Biochemist: A lone phenylalanine stands out in this mostly helical, alanine-rich site. The target is a helicase associated domain-containing protein from Streptomycetaceae, possibly just one domain of it, and the binder is a nanobody, numbered sequentially along its chain.

Target: APLGAFERGVAALAQYKAREGSVTVPRGHVERLEDGSEVKLGVFLSNSKSRRAKLTADRLQALAGLGLEWAAQEGAA

Starting nanobody: DVQLQASGGGSVQAGGSLRLSCVASQNLSRFYLLGWYRQVPGSQRERVALIVLEETDYAGSVEGRFTISRDNAKNSIYLQMNNLKPEDSAVYYCRAEGRNQYWGQGTQVTVSS

The two are predicted to dock like this:
């Protein structure tokens, strides 16, 4: 089975970052993964940011580790 | 900086098994995408297996035969390759990605009929 939607988003961001050198992704950007599938990466990131409080600690840490500043900010303090 | 050292390649007859290892110079918890890729000369590097967070994914050509795993205590990523076929012959590269992307140097796998 393929990766779940969040994991596909993480893989897409990692791929984009490796190619572009940045995690600043245009809002409408669609990233094509190695298996030919497409991820609406701009939407994925916007949704993840808006739903930050509902992300599990592991998911938030993954986005922060990939370089998203809003994911690295202390949200609970 | 992070270094990845791949090993475990070699020559094996079809139907055989190999286990690839990739040792990272830092704790694996820093990395949210770990994987193995392979490349035949003249072709693009292709995904073989990934761990993204706690989920695994495999290329269709290796599903059921290969297993990716990690051992955080040893800072290591593994690829267990069973029922090997000649078309699995390639240089295998490990990958770790977090804030930055890192690749191992590659290890040659050769499967003969």
């Amino acid at each position: 089975a393929p990766l779940g939607a969040f994991e596909r988003g993480v893989a897409a961001l990692a791929q984009y970052k490796a190619r572009e050198g940045s995690v600043t992704v245009p809002r409408g950007h669609v990233e094509r993964l190695e298996d030919g599938s497409e991820v609406k990466l701009g939407v994925f990131l916007s949704n993840s940011k808006s739903r930050r409080a509902k992300l599990t600690a592991d998911r938030l840490q993954a986005l922060a580790g990939l370089g998203l500043e809003w994911a690295a900010q202390e949200g609970a303090a | 900086d992070v270094q990845l050292q791949a090993s475990g390649g070699g020559s094996v007859q079809a139907g055989g098994s190999l286990r690839l290892s990739c040792v990272a110079s830092q704790n694996l918890s820093r990395f949210y995408l770990l994987g193995w890729y392979r490349q035949v000369p003249g072709s693009q590097r292709e995904r073989v297996a990934l761990i993204v967070l706690e989920e695994t994914d495999y290329a269709g050509s290796v599903e059921g035969r290969f297993t990716i795993s990690r051992d955080n205590a040893k800072n290591s990523i593994y690829l267990q390759m069973n029922n090997l076929k000649p078309e699995d012959s390639a240089v295998y590269y490990c990958r770790a990605e977090g804030r930055n992307q890192y690749w191992g140097q590659g290890t040659q796998v050769t499967v003969s009929s």

Structural biologist: Every structure and binding effect we discuss is computed, not measured. Each mutant is made from the parent, the best nanobody so far.

Biochemist: In CDR3, E97 rests on target A14, while G98 grazes target K17, G65 and L66. Is E97Q with G98N an upgrade or a downgrade for binding?

Structural biologist: A predicted upgrade, so this becomes the parent. Q97 keeps target A14 and adds L66, while N98 brushes target G65 and L66. A neutral amide may suit this nonpolar patch better than an acid, but neither mutation can be credited alone.

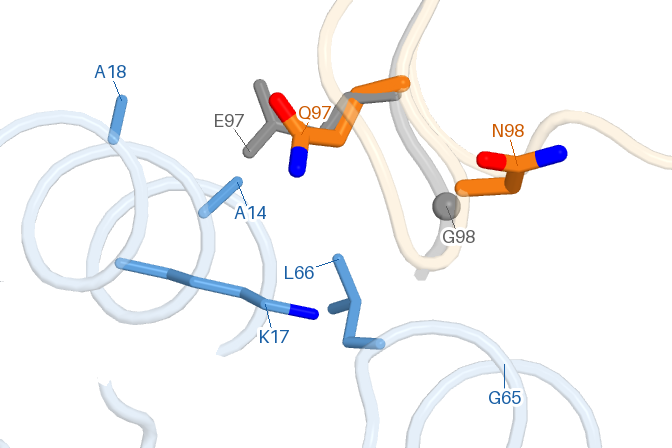
E97Q and G98N near target A14, K17, G65 and L66, with old side chains gray, new ones orange and target residues blue. These views use one predicted model apiece and draw its polar contacts as dashes; only those that persist from model to model count as bonds in the text.

Biochemist: Q101, also in CDR3, only skims target A18. Would binding suffer with Q101A?

Structural biologist: Yes, it is predicted to suffer badly, and no reliable bound arrangement emerges. That faint contact doesn't explain so large a loss.

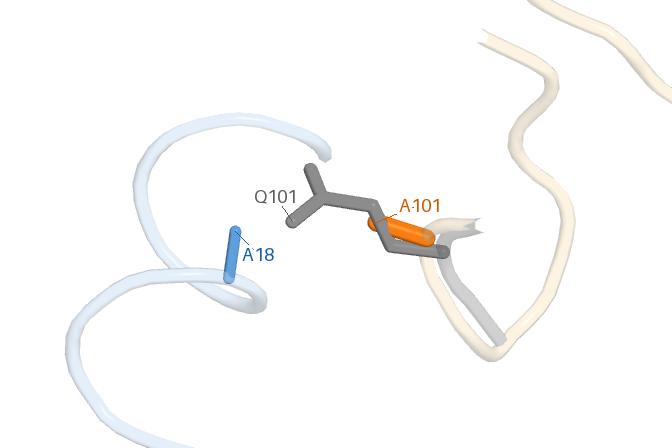
Q101A laid onto the parent's pose, beside target A18.

Biochemist: L53 in CDR2 lies against the target's phenylalanine, F6, and its neighbor E7. What does L53H do to engagement?

Structural biologist: The prediction is much weaker engagement, with no convincing complex. A polar, flat imidazole is probably a poor substitute for leucine against this hydrophobic spot.

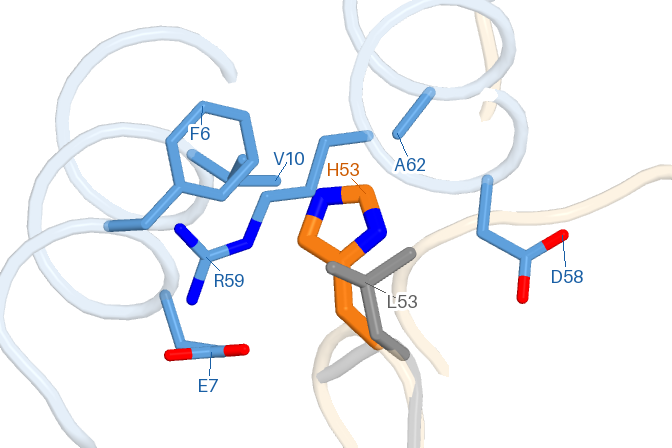
L53H laid onto the parent's pose, near target F6, E7, D58 and R59.

Biochemist: E55 in CDR2 hydrogen-bonds to the target's G4 backbone and leans on target E7 despite their like charges. Is E55W an upgrade or a downgrade?

Structural biologist: A large predicted downgrade, without a settled pose. Losing the hydrogen bond and adding bulk may outweigh any relief from repulsion.

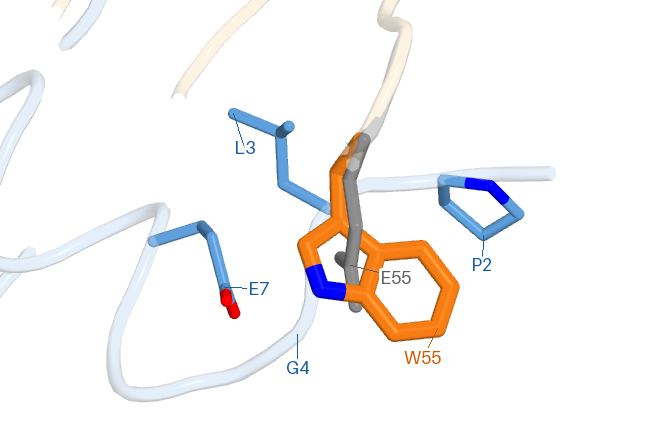
E55W laid onto the parent's pose, near target P2, L3, G4 and E7.

Biochemist: Y32 in CDR1 sits against target Q61, A62 and G65. Would Y32F hurt binding?

Structural biologist: Yes, predicted binding suffers. The ring still meets target A62 and G65 but loses Q61, suggesting that the hydroxyl helps engage that polar side chain.

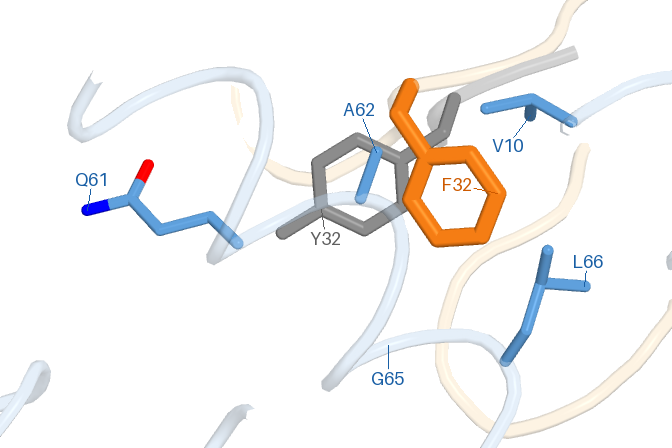
Y32F beside target Q61, A62 and G65.

Biochemist: V52 in CDR2 nestles among target L3, E7 and V10. Predict the consequence of V52P.

Structural biologist: Probably much weaker engagement, as the model finds no trustworthy placement. Proline removes a backbone NH and restricts the chain, which may spoil valine's close fit.

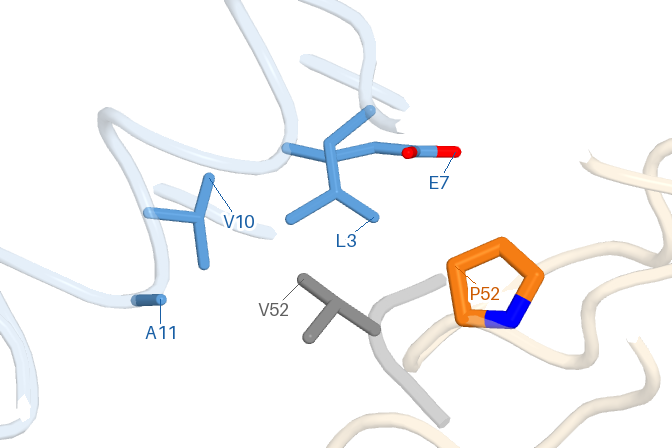
V52P with target L3, E7, V10 and A11.

Biochemist: E54 in CDR2 makes no lasting contact with the target. Is E54R an upgrade or a downgrade?

Structural biologist: A large predicted upgrade, and the new parent. R54 only just reaches target D58, so the likely reason is electrostatic: a positive charge replaces a negative one near an acid.

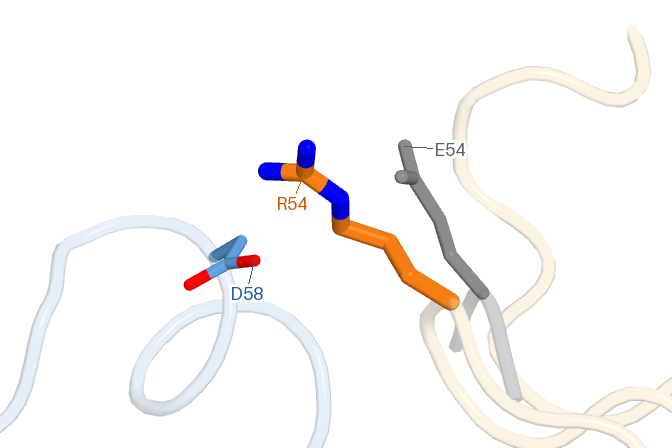
E54R near target D58.

Biochemist: The parent's Y32 now rests on target Q61 and A62, and its R54 grazes target D58. Would binding suffer with Y32L and R54W together?

Structural biologist: Yes, severely in the prediction, with no dependable pose. The tyrosine's ring and hydroxyl vanish along with the positive charge, so I can't divide the blame.

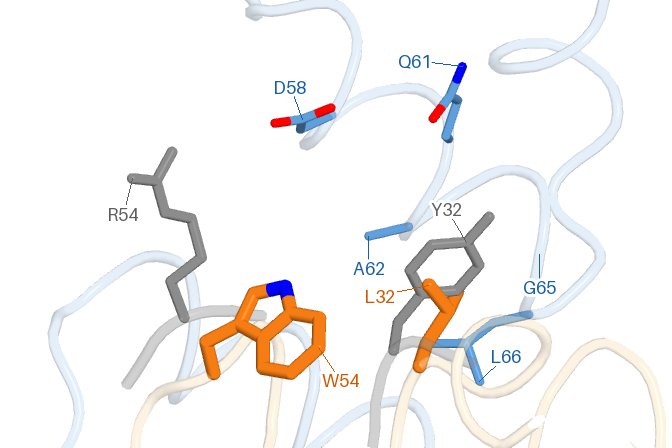
Y32L and R54W near target D58, Q61 and A62.

Biochemist: R99 in CDR3 makes backbone hydrogen bonds with target K17 and G65, while R54 lies at the edge of target D58. What do you expect from R54D plus R99L?

Structural biologist: Much weaker predicted engagement, and no credible complex. Aspartate may repel target D58, and leucine may unsettle CDR3, but this mutant doesn't separate those effects.

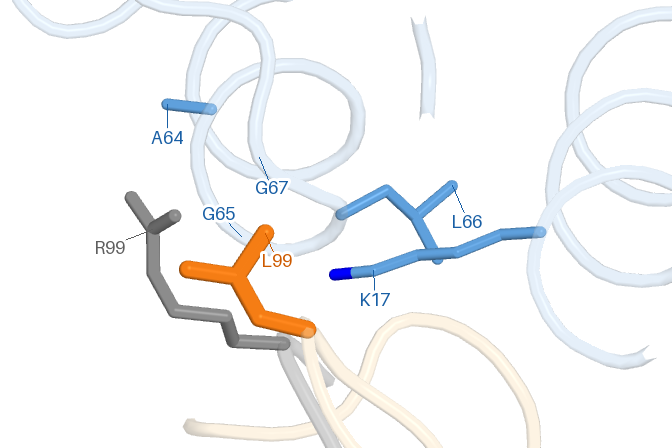
R99L laid onto the parent's pose, near target K17, G65 and G67.

Biochemist: Back to E55, bonded to the target's G4 backbone and touching its E7. Is E55H an upgrade or a downgrade?

Structural biologist: A steep computed downgrade. H55 contacts target P2, L3 and E7 but lacks the hydrogen bond. As with tryptophan, a ring apparently cannot replace a carboxylate that accepts a bond from the backbone.

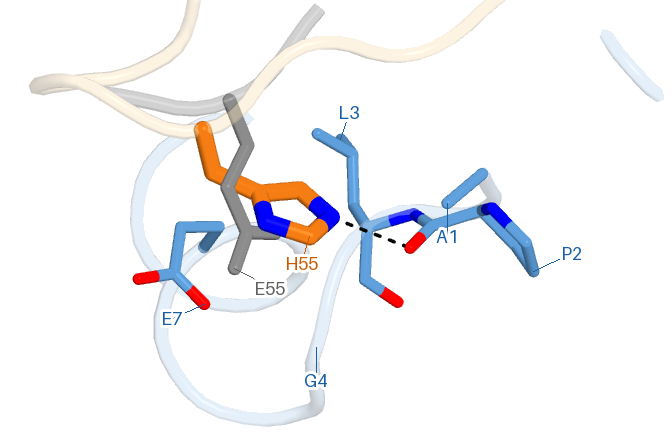
E55H with target P2, L3, G4 and E7.

Biochemist: And V52, tucked against target L3, E7 and V10: would V52Q harm binding?

Structural biologist: Yes, modelled binding falls sharply, and the placement becomes uncertain. Glutamine is longer and polar. Taken with proline, it suggests a need for a compact hydrophobic side chain on an ordinary backbone.

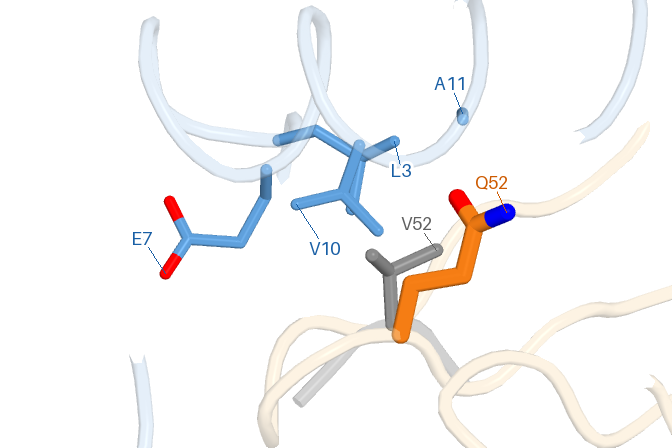
V52Q laid onto the parent's pose, near target L3, E7 and V10.

Biochemist: Q101 still makes only glancing contact with target A18. Predict the effect of Q101Y.

Structural biologist: Much weaker engagement is expected. Y101 holds no steady contact with the target. Both alanine and tyrosine fare poorly, so size or shape may matter, though the contacts say little about why.

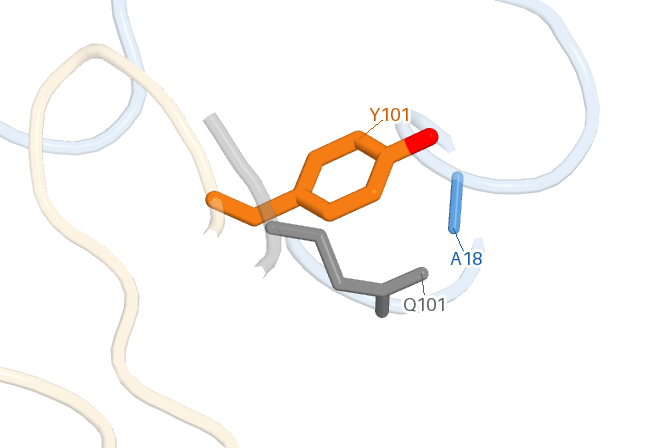
Q101Y near target A18.

Biochemist: L33 in CDR1 presses on target A11. Is L33V an upgrade or a downgrade?

Structural biologist: A predicted upgrade, and it is carried forward. V33 meets target A14 instead, and the nanobody's Q101 now settles against target A18. The shorter side chain may let the nanobody sit more snugly along that helix.

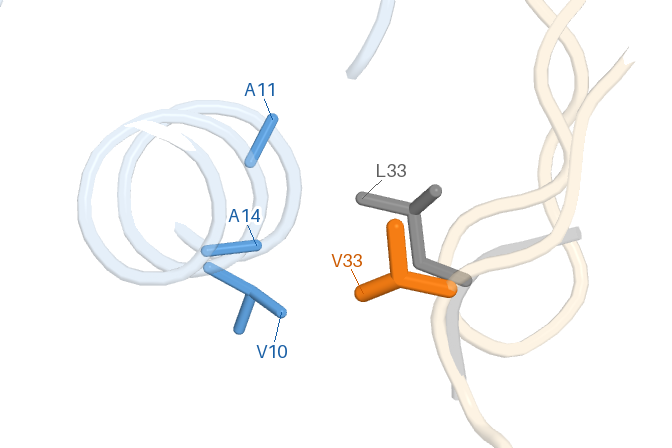
L33V beside target V10, A11 and A14.

Biochemist: N98 in CDR3 lightly contacts target G65 and L66. Would binding suffer with N98S?

Structural biologist: Yes, it is predicted to. S98 keeps those light contacts, but the nanobody's Q97 loses target L66, and its L53 loses target D58 and R59. Asparagine may support a loop shape that seats the wider interface.

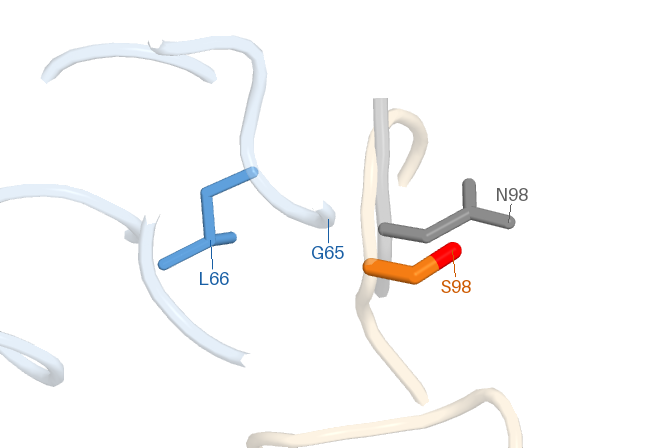
N98S near target G65 and L66.

Biochemist: T56 in CDR2 brushes target A1 and L3. What would T56M mean for engagement?

Structural biologist: Essentially no predicted change, so the parent stays. M56 brushes the same residues, although the nanobody's Q101 loses its packing against target A18. This peripheral position probably has room for a longer side chain.

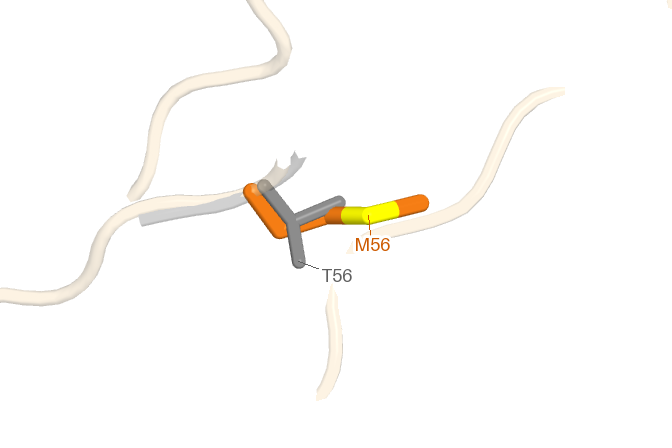
T56M, with no target residue close enough to be drawn.

Biochemist: In the current parent, R54 forms a salt bridge with target D58. Is R54D alone an upgrade or a downgrade?

Structural biologist: A major predicted downgrade. D54 has no stable target contact, and neighboring L53 loses target D58 and R59. Both acids do much worse than arginine here, which supports charge complementarity as the reason.

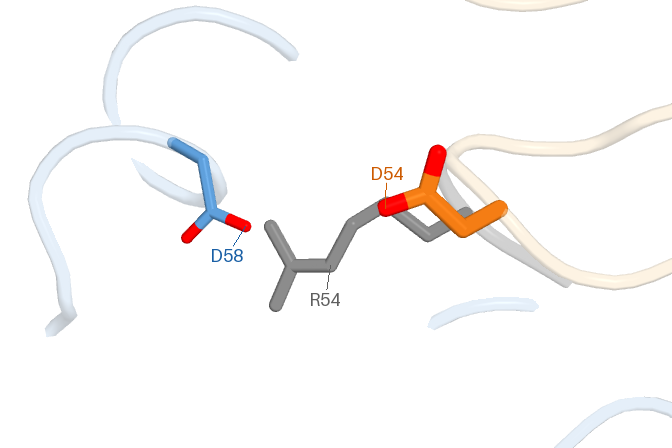
R54D near target D58.

Biochemist: E55 bonds to the target's G4 backbone, and N98 skims target G65 and L66. Would E55P with N98S hurt binding?

Structural biologist: Yes, the predicted loss is large, with no clear docking arrangement. N98S is already unfavorable alone. Proline probably adds to that by removing the carboxylate and constraining CDR2.

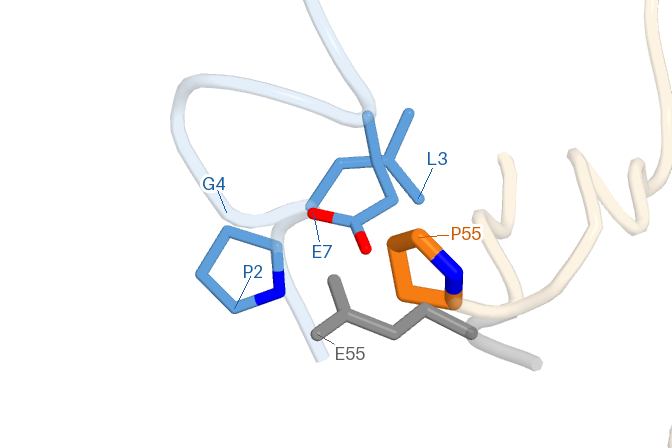
E55P laid onto the parent's pose, near target P2, L3, G4 and E7.

Biochemist: The parent's Q101 now rests against target A18. Predict the consequence of Q101E.

Structural biologist: Probably no change in modelled engagement, and the parent is kept. E101 only grazes target A18. Glutamate is nearly glutamine's shape, so shape seems to matter more here than charge.

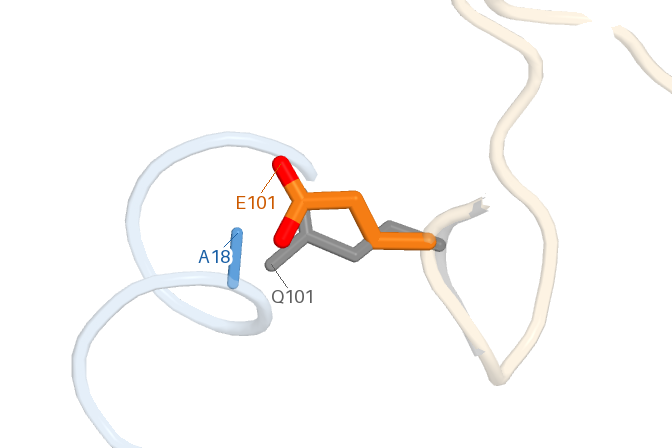
Q101E beside target A18.

Biochemist: T56 remains in faint contact with target A1 and L3. Is T56P an upgrade or a downgrade?

Structural biologist: A large predicted downgrade. P56 keeps those faint contacts, but the interface shifts. Despite some new contacts elsewhere, the nanobody's V33 loses target A14, and its L53 loses target D58 and R59. Since methionine is tolerated, proline's backbone constraint is the likely cause.

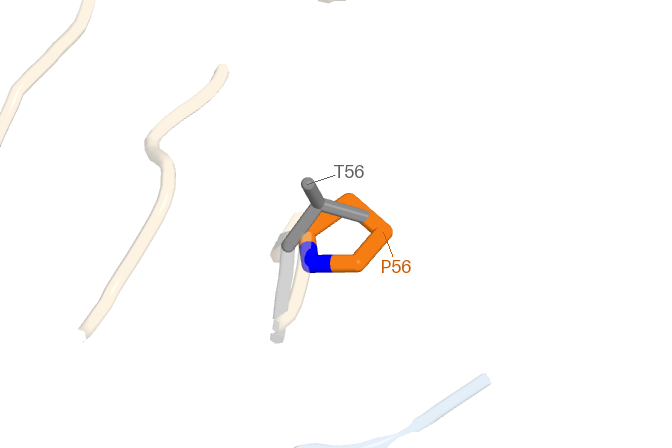
T56P, with no target residue near enough to be shown.

Biochemist: Which design is best overall?

Structural biologist: The one carrying L33V, E54R, E97Q and G98N. It is predicted to bind far better than the starting nanobody, and its interface is modelled with confidence.

Final nanobody: DVQLQASGGGSVQAGGSLRLSCVASQNLSRFYVLGWYRQVPGSQRERVALIVLRETDYAGSVEGRFTISRDNAKNSIYLQMNNLKPEDSAVYYCRAQNRNQYWGQGTQVTVSS

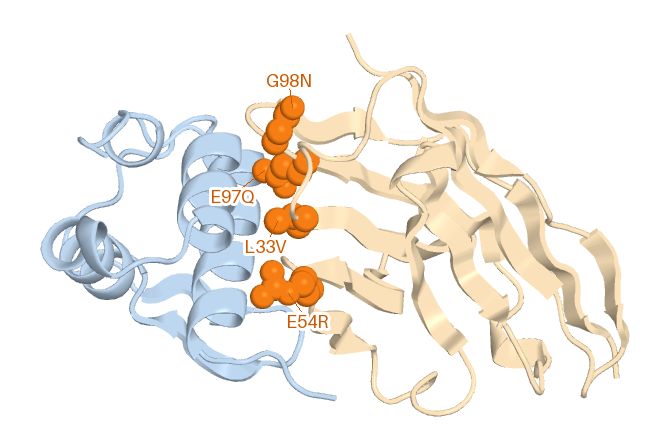
The whole final complex, with the target pale blue, the nanobody pale orange and side chains that differ from the start as orange spheres.

Biochemist: So what does this target want from a binder?

Structural biologist: The predictions favor a CDR2 with aliphatic side chains at its center: V52 against target L3, E7 and V10, and L53 against target F6 and its surroundings. Next to them, they favor a positive R54 facing target D58, and E55 hydrogen-bonding to the target's G4 backbone, even with another acid nearby.

In CDR1, they favor Y32, which hydrogen-bonds to target Q61, and a compact V33 on target A14. In CDR3, Q97 and N98 are favored as a pair, with Q97 bonding to the target's A14 backbone and touching its L66. R99 supplies backbone hydrogen bonds, though its side chain is never tested alone, and position 101 does best with glutamine or glutamate.

They disfavor proline at 52 or 56, polar replacements at 52 or 53, an acid at 54, rings at 55, loss of the hydroxyl at 32, serine at 98, and alanine or tyrosine at 101. A light contact doesn't make a position free to change, since it may still shape how the rest of the nanobody sits.